Side-chain changes in a minibinder against a Streptomyces anti-sigma factor antagonist

The binder covered a mixed surface on the target, an anti-sigma factor antagonist from Streptomyces. Helices supplied hydrophobic side chains and arginine, while neighbouring loops presented acidic residues and a phenylalanine. All structures and binding outcomes described here came from computed models of the interface, and none was measured.

Target sequence: MPQGASHATPDAAPGSDAAAGDLCRLPDHPDPAPYARTSRVGGYTVVALHGEIDIAGLAGVGPALDAATGARAPEVVVDLTPTTFFDCSGLGLLCRAHRRVAERGGRLRLVCDDPLILRTLRVGGLLDVLGPVATLEDAVGEE

Starting binder, 63 residues: SHLEEFKSLVKKVLETSKSKEELFVNVFNVYFYIAGKLDPGKPDDIRAFRAIKSIFKKIISAA

On the second helix of the starting binder, F24 lay against target R119, F28 against T120 and V123, and F32 against C88 and L91, while Y31 formed a hydrogen bond with D87. Binder P40, in the following loop, touched target I55. On the third helix, binder F49 met target D54 and I55, and binder K53, F56 and K57 gathered around target F85. Both lysines formed salt bridges with target E52, and K53 formed another with D54. This design served as the first lead.

The first step combined F24K and A35Y, and the variant was predicted to bind worse. Binder K24 lost the phenylalanine's contact with target R119, plausibly because it brought one positive charge toward another. Binder Y35 reached target I55, C88 and S89 and hydrogen-bonded to S89, where alanine had only grazed C88. The binder shifted, and its K53 added packing against target D54. The new contacts did not add up to a gain, and neither change was kept.

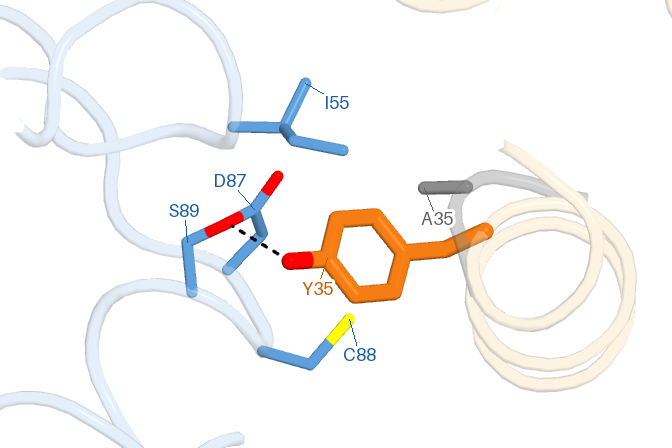
A35Y near target I55, D87, C88 and S89, with the old side chain in gray, the new one in orange and target residues in blue. Only one of the repeated predictions is pictured each time, with dashes for its possible hydrogen bonds; the text counts only contacts that most of the models share.

K53I left the modelled hold on the target far looser. The lysine had bridged target E52 and D54 while resting against F85, and with isoleucine the binder could not be placed reliably. A branched hydrocarbon cannot pair with carboxylates, so the missing charge was a likely cause.

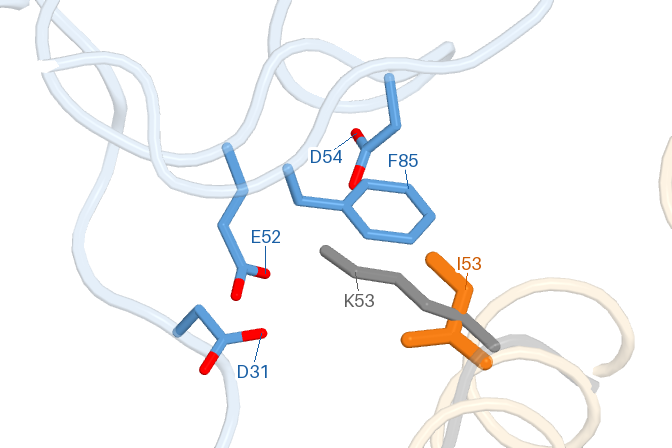
K53I, laid onto the earlier design's pose, near target D31, E52, D54 and F85.

Given R47M and A51L, predicted binding stayed about level. Both positions were on the binder's third helix and had no stable contact with the target before or after, which probably explained the lack of effect. The starting design remained the current lead.

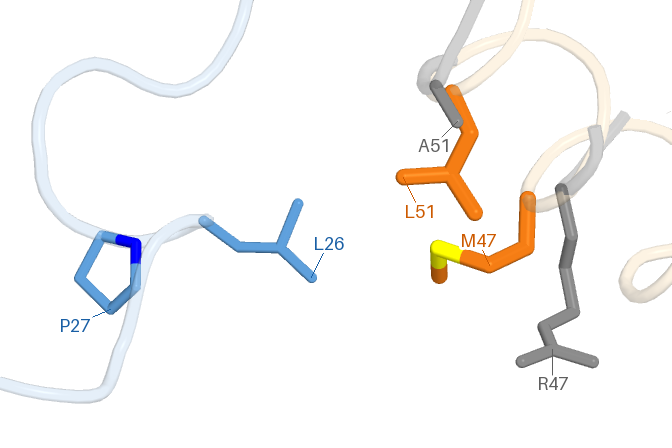
R47M and A51L with target L26 and P27.

For F49R, the prediction was weaker binding than in the current lead. Binder R49 formed a salt bridge with target D54, but the phenylalanine's packing against D54 and I55 disappeared and the binder moved. The ion pair apparently did not make up for the loss of nonpolar contact with I55.

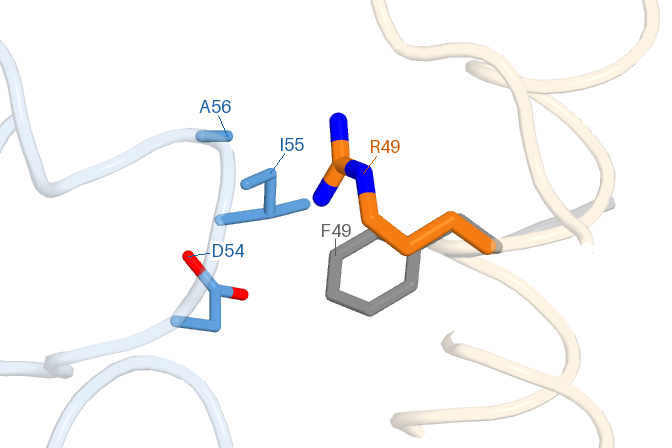
F49R near target D54, I55 and A56, with the old binder laid onto the new pose.

The binder was next altered by A35S and K53M, and its computed grip loosened greatly. No reliable bound arrangement emerged. Binder A35 had only brushed target C88, whereas K53 had paired with E52 and D54. Methionine resembles lysine in length but lacks its charge, so the result agreed with K53I, although a contribution from the serine could not be excluded.

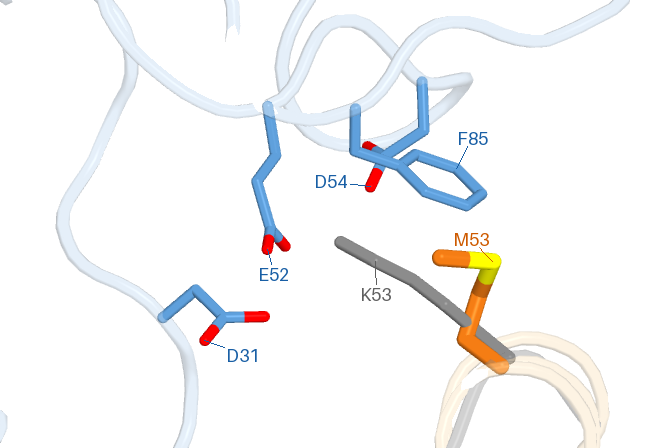
K53M, laid onto the earlier design's pose, with target D31, E52, D54 and F85.

The K57N variant was expected to bind less well than the current lead, which was still the starting design. Binder N57 kept a contact with target F85 but lost the salt bridge to E52. Asparagine is neutral and also has less hydrocarbon to lay against an aromatic ring, and either difference could have mattered.

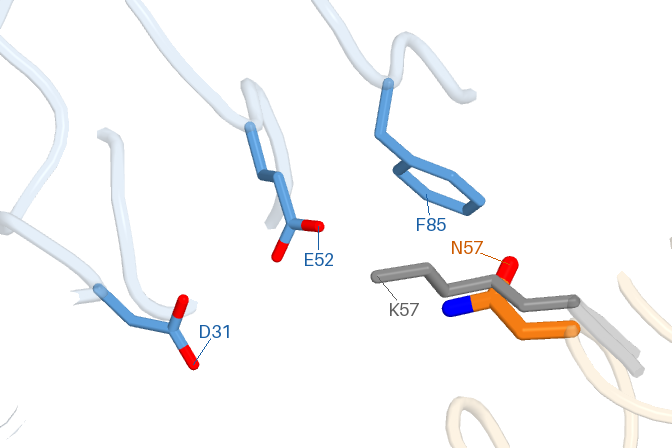
K57N beside target D31, E52 and F85.

P40I made the predicted hold far tighter, and this variant became the current lead. The binder's loop residue touched target I55 both before and after, so its contact partner alone did not explain the gain. The binder did settle differently on the target. Isoleucine may have offered a better hydrophobic fit, or removing proline may have freed the loop backbone to adjust.

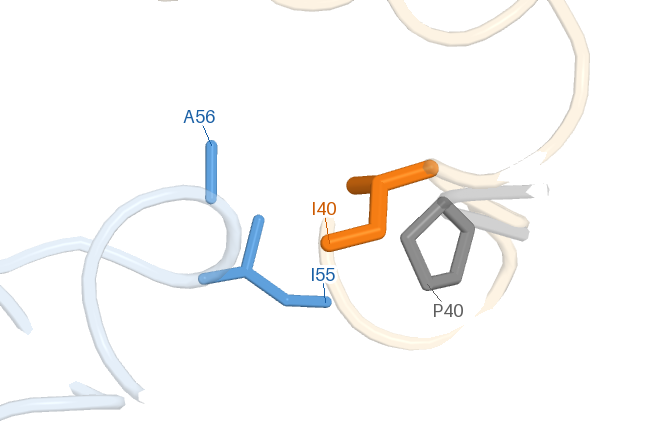
P40I near target I55 and A56, with the old binder laid onto the new pose.

With A35F and I46L added, computed binding rose, and both changes were carried forward. Binder A35 had no stable target contact in the preceding lead, whereas F35 lay against I55 and C88. Position 46, on the third helix, stayed out of contact. As the binder shifted, its F24 gained packing with target T120, I40 with A56, and K53 with D54. The added nonpolar contact at position 35 was a plausible contributor, but the two changes were not tested separately.

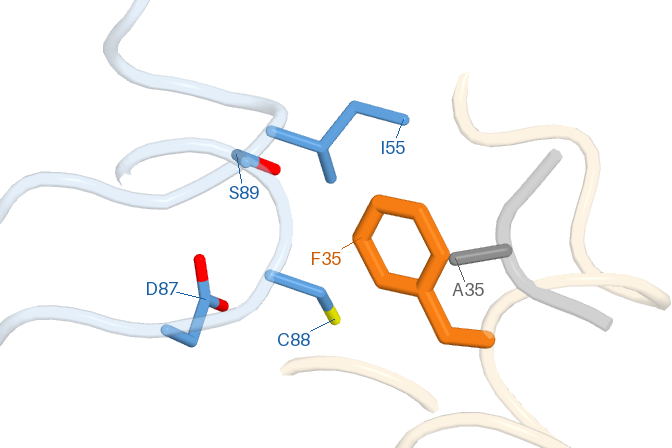
A35F with target I55, D87, C88 and S89.

For A51K with A63V, modelled binding weakened, and the pair was dropped. Binder A51 had lightly touched target L26 and P27, and lysine made no lasting contact there. At the binder's C terminus, residue 63 only grazed target R119 as either alanine or valine. The binder shifted and its F24 lost contact with target T120, suggesting an indirect effect that the marginal local contacts did little to explain.

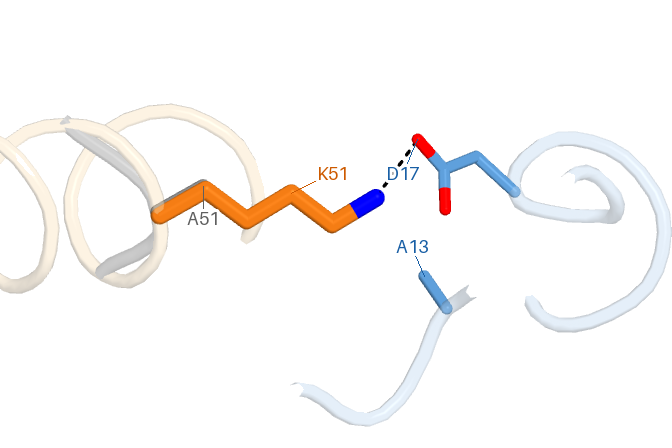
A51K with target A13 and D17, the old binder laid onto the new pose.

The next step introduced F35V and F56Y, which tightened the predicted grip and gave a new lead. Binder V35 retained contact with target I55 but gave up C88, and Y56 lay against target F85 as phenylalanine had. The binder again moved. A smaller residue at position 35 may have eased the fit, or the tyrosine hydroxyl may have suited the polar surroundings of F85, but no new contact accounted for the improvement.

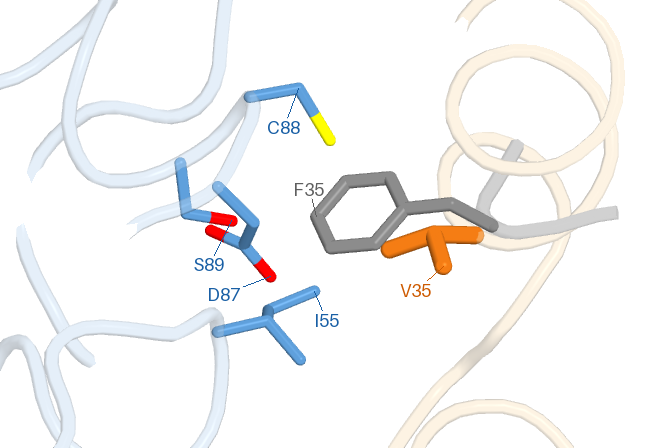
F35V with target I55, D87, C88 and S89.

The variant carrying E21D and K57L was predicted to bind about as well as the current lead and was not kept. Binder E21, on the second helix, had formed a salt bridge with target R122, and aspartate paired with R119 instead. Binder L57 stayed against target F85 but lost the bridge to E52. Elsewhere, the backbone of binder A63 gained a hydrogen bond to target R119, and K53 lost its packing on D54. Leucine may have served F85 better than asparagine had, or the new R119 contacts may have offset a loss.

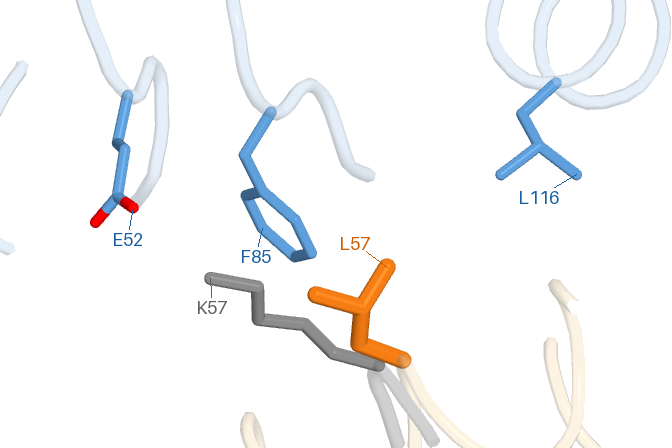
K57L near target E52, F85 and L116.

E21N and F49L left the computed hold much as it was, so the current lead stood. Binder N21 lost the salt bridge to target R122 and only brushed R119. Binder L49 kept contact with target I55 but not D54, and binder I60 picked up target L116. Set beside F49R, this suggested that nonpolar contact with I55 mattered more at position 49 than an aromatic ring did.

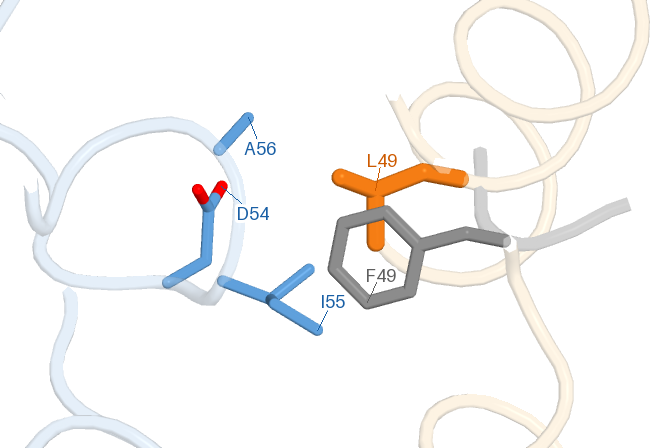
F49L near target D54, I55 and A56.

With F32H and I40V, expected binding remained roughly level, and neither change was adopted. Binder H32 still touched target C88, and V40 still touched I55 and A56. Binder F49 gained contact with target A56, while the bridge from binder E21 to target R122 was lost. Valine shares isoleucine's branched, nonpolar character, which probably let it fill the same role in the loop.

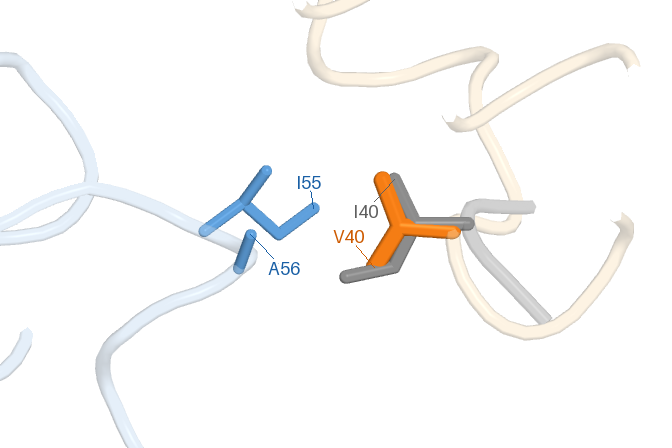
I40V beside target I55 and A56.

For K42D, the prediction was essentially unchanged binding, and the lysine was retained. This binder loop position made no stable target contact with either side chain, consistent with its tolerance of a full charge reversal.

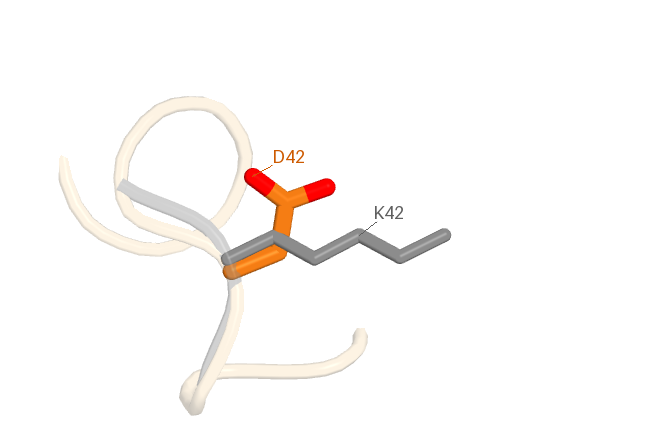
K42D, with no target residue close enough to be drawn.

Altering the binder by E21D and F32K kept its modelled grip about the same and did not displace the current lead. Binder D21 again traded target R122 for R119, and the A63 backbone again hydrogen-bonded to R119. Binder K32 maintained contact with target C88, presumably through the hydrocarbon part of its side chain. Like F32H, this suggested that position 32 did not require phenylalanine.

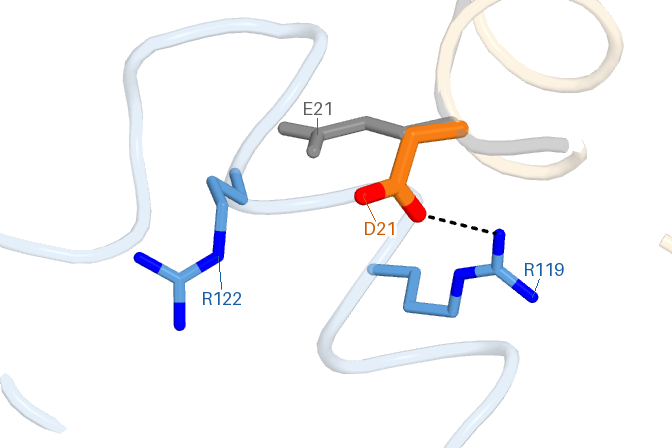
E21D with target R119 and R122.

The E21Q variant was predicted to bind about as well as the current lead. Binder Q21 lost the salt bridge to target R122 and made only glancing contact with R119. Because this single change removed the charge while preserving side-chain length, it gave the clearest indication that the bridge contributed little.

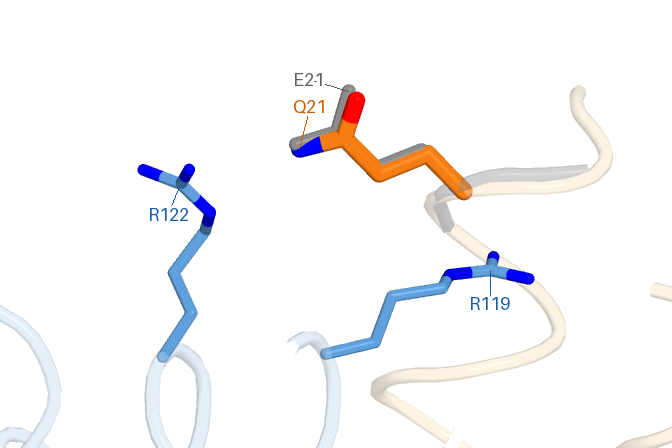
E21Q with target R119 and R122.

The best design overall was the lead established by F35V and F56Y. It differed from the start by A35V, P40I, I46L and F56Y, had a confidently modelled interface, and was predicted to bind far better.

Final binder sequence: SHLEEFKSLVKKVLETSKSKEELFVNVFNVYFYIVGKLDIGKPDDLRAFRAIKSIYKKIISAA

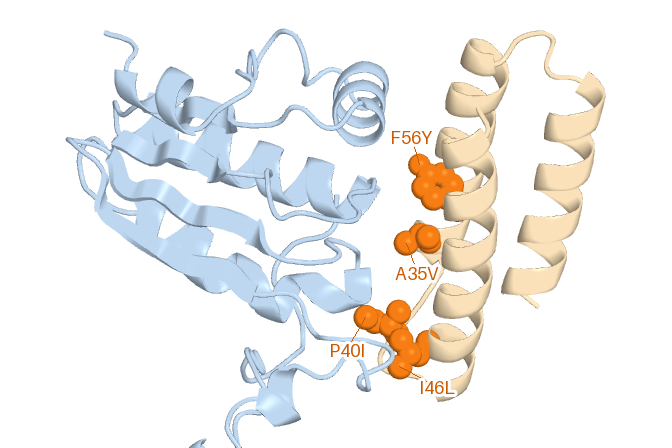
The whole final complex, with the target in pale blue, the binder in pale orange and the side chains that differ from the start as orange spheres.

Taken together, the predictions favored a binder that surrounded target I55 with nonpolar side chains and met the acidic pair E52 and D54 with lysine at position 53. Around I55, isoleucine in place of proline at binder position 40 gave the one large gain, and valine was tolerated there in a paired change. Phenylalanine or leucine suited position 49, while phenylalanine and then valine at position 35 each formed part of an improved design. Target F85 was covered by an aromatic residue at binder position 56 and a long side chain at 57, with lysine also reaching E52. Binder F24, F28 and Y31 covered the surface from target D87 and C88 to R119, T120 and V123, although none was varied alone.

The predictions argued against uncharged replacements for binder K53, arginine at position 49 and asparagine at 57, and against the pairs F24K with A35Y and A51K with A63V. Binder positions 21, 32, 42 and 47 appeared permissive, accepting the substitutions tried with little change in predicted binding.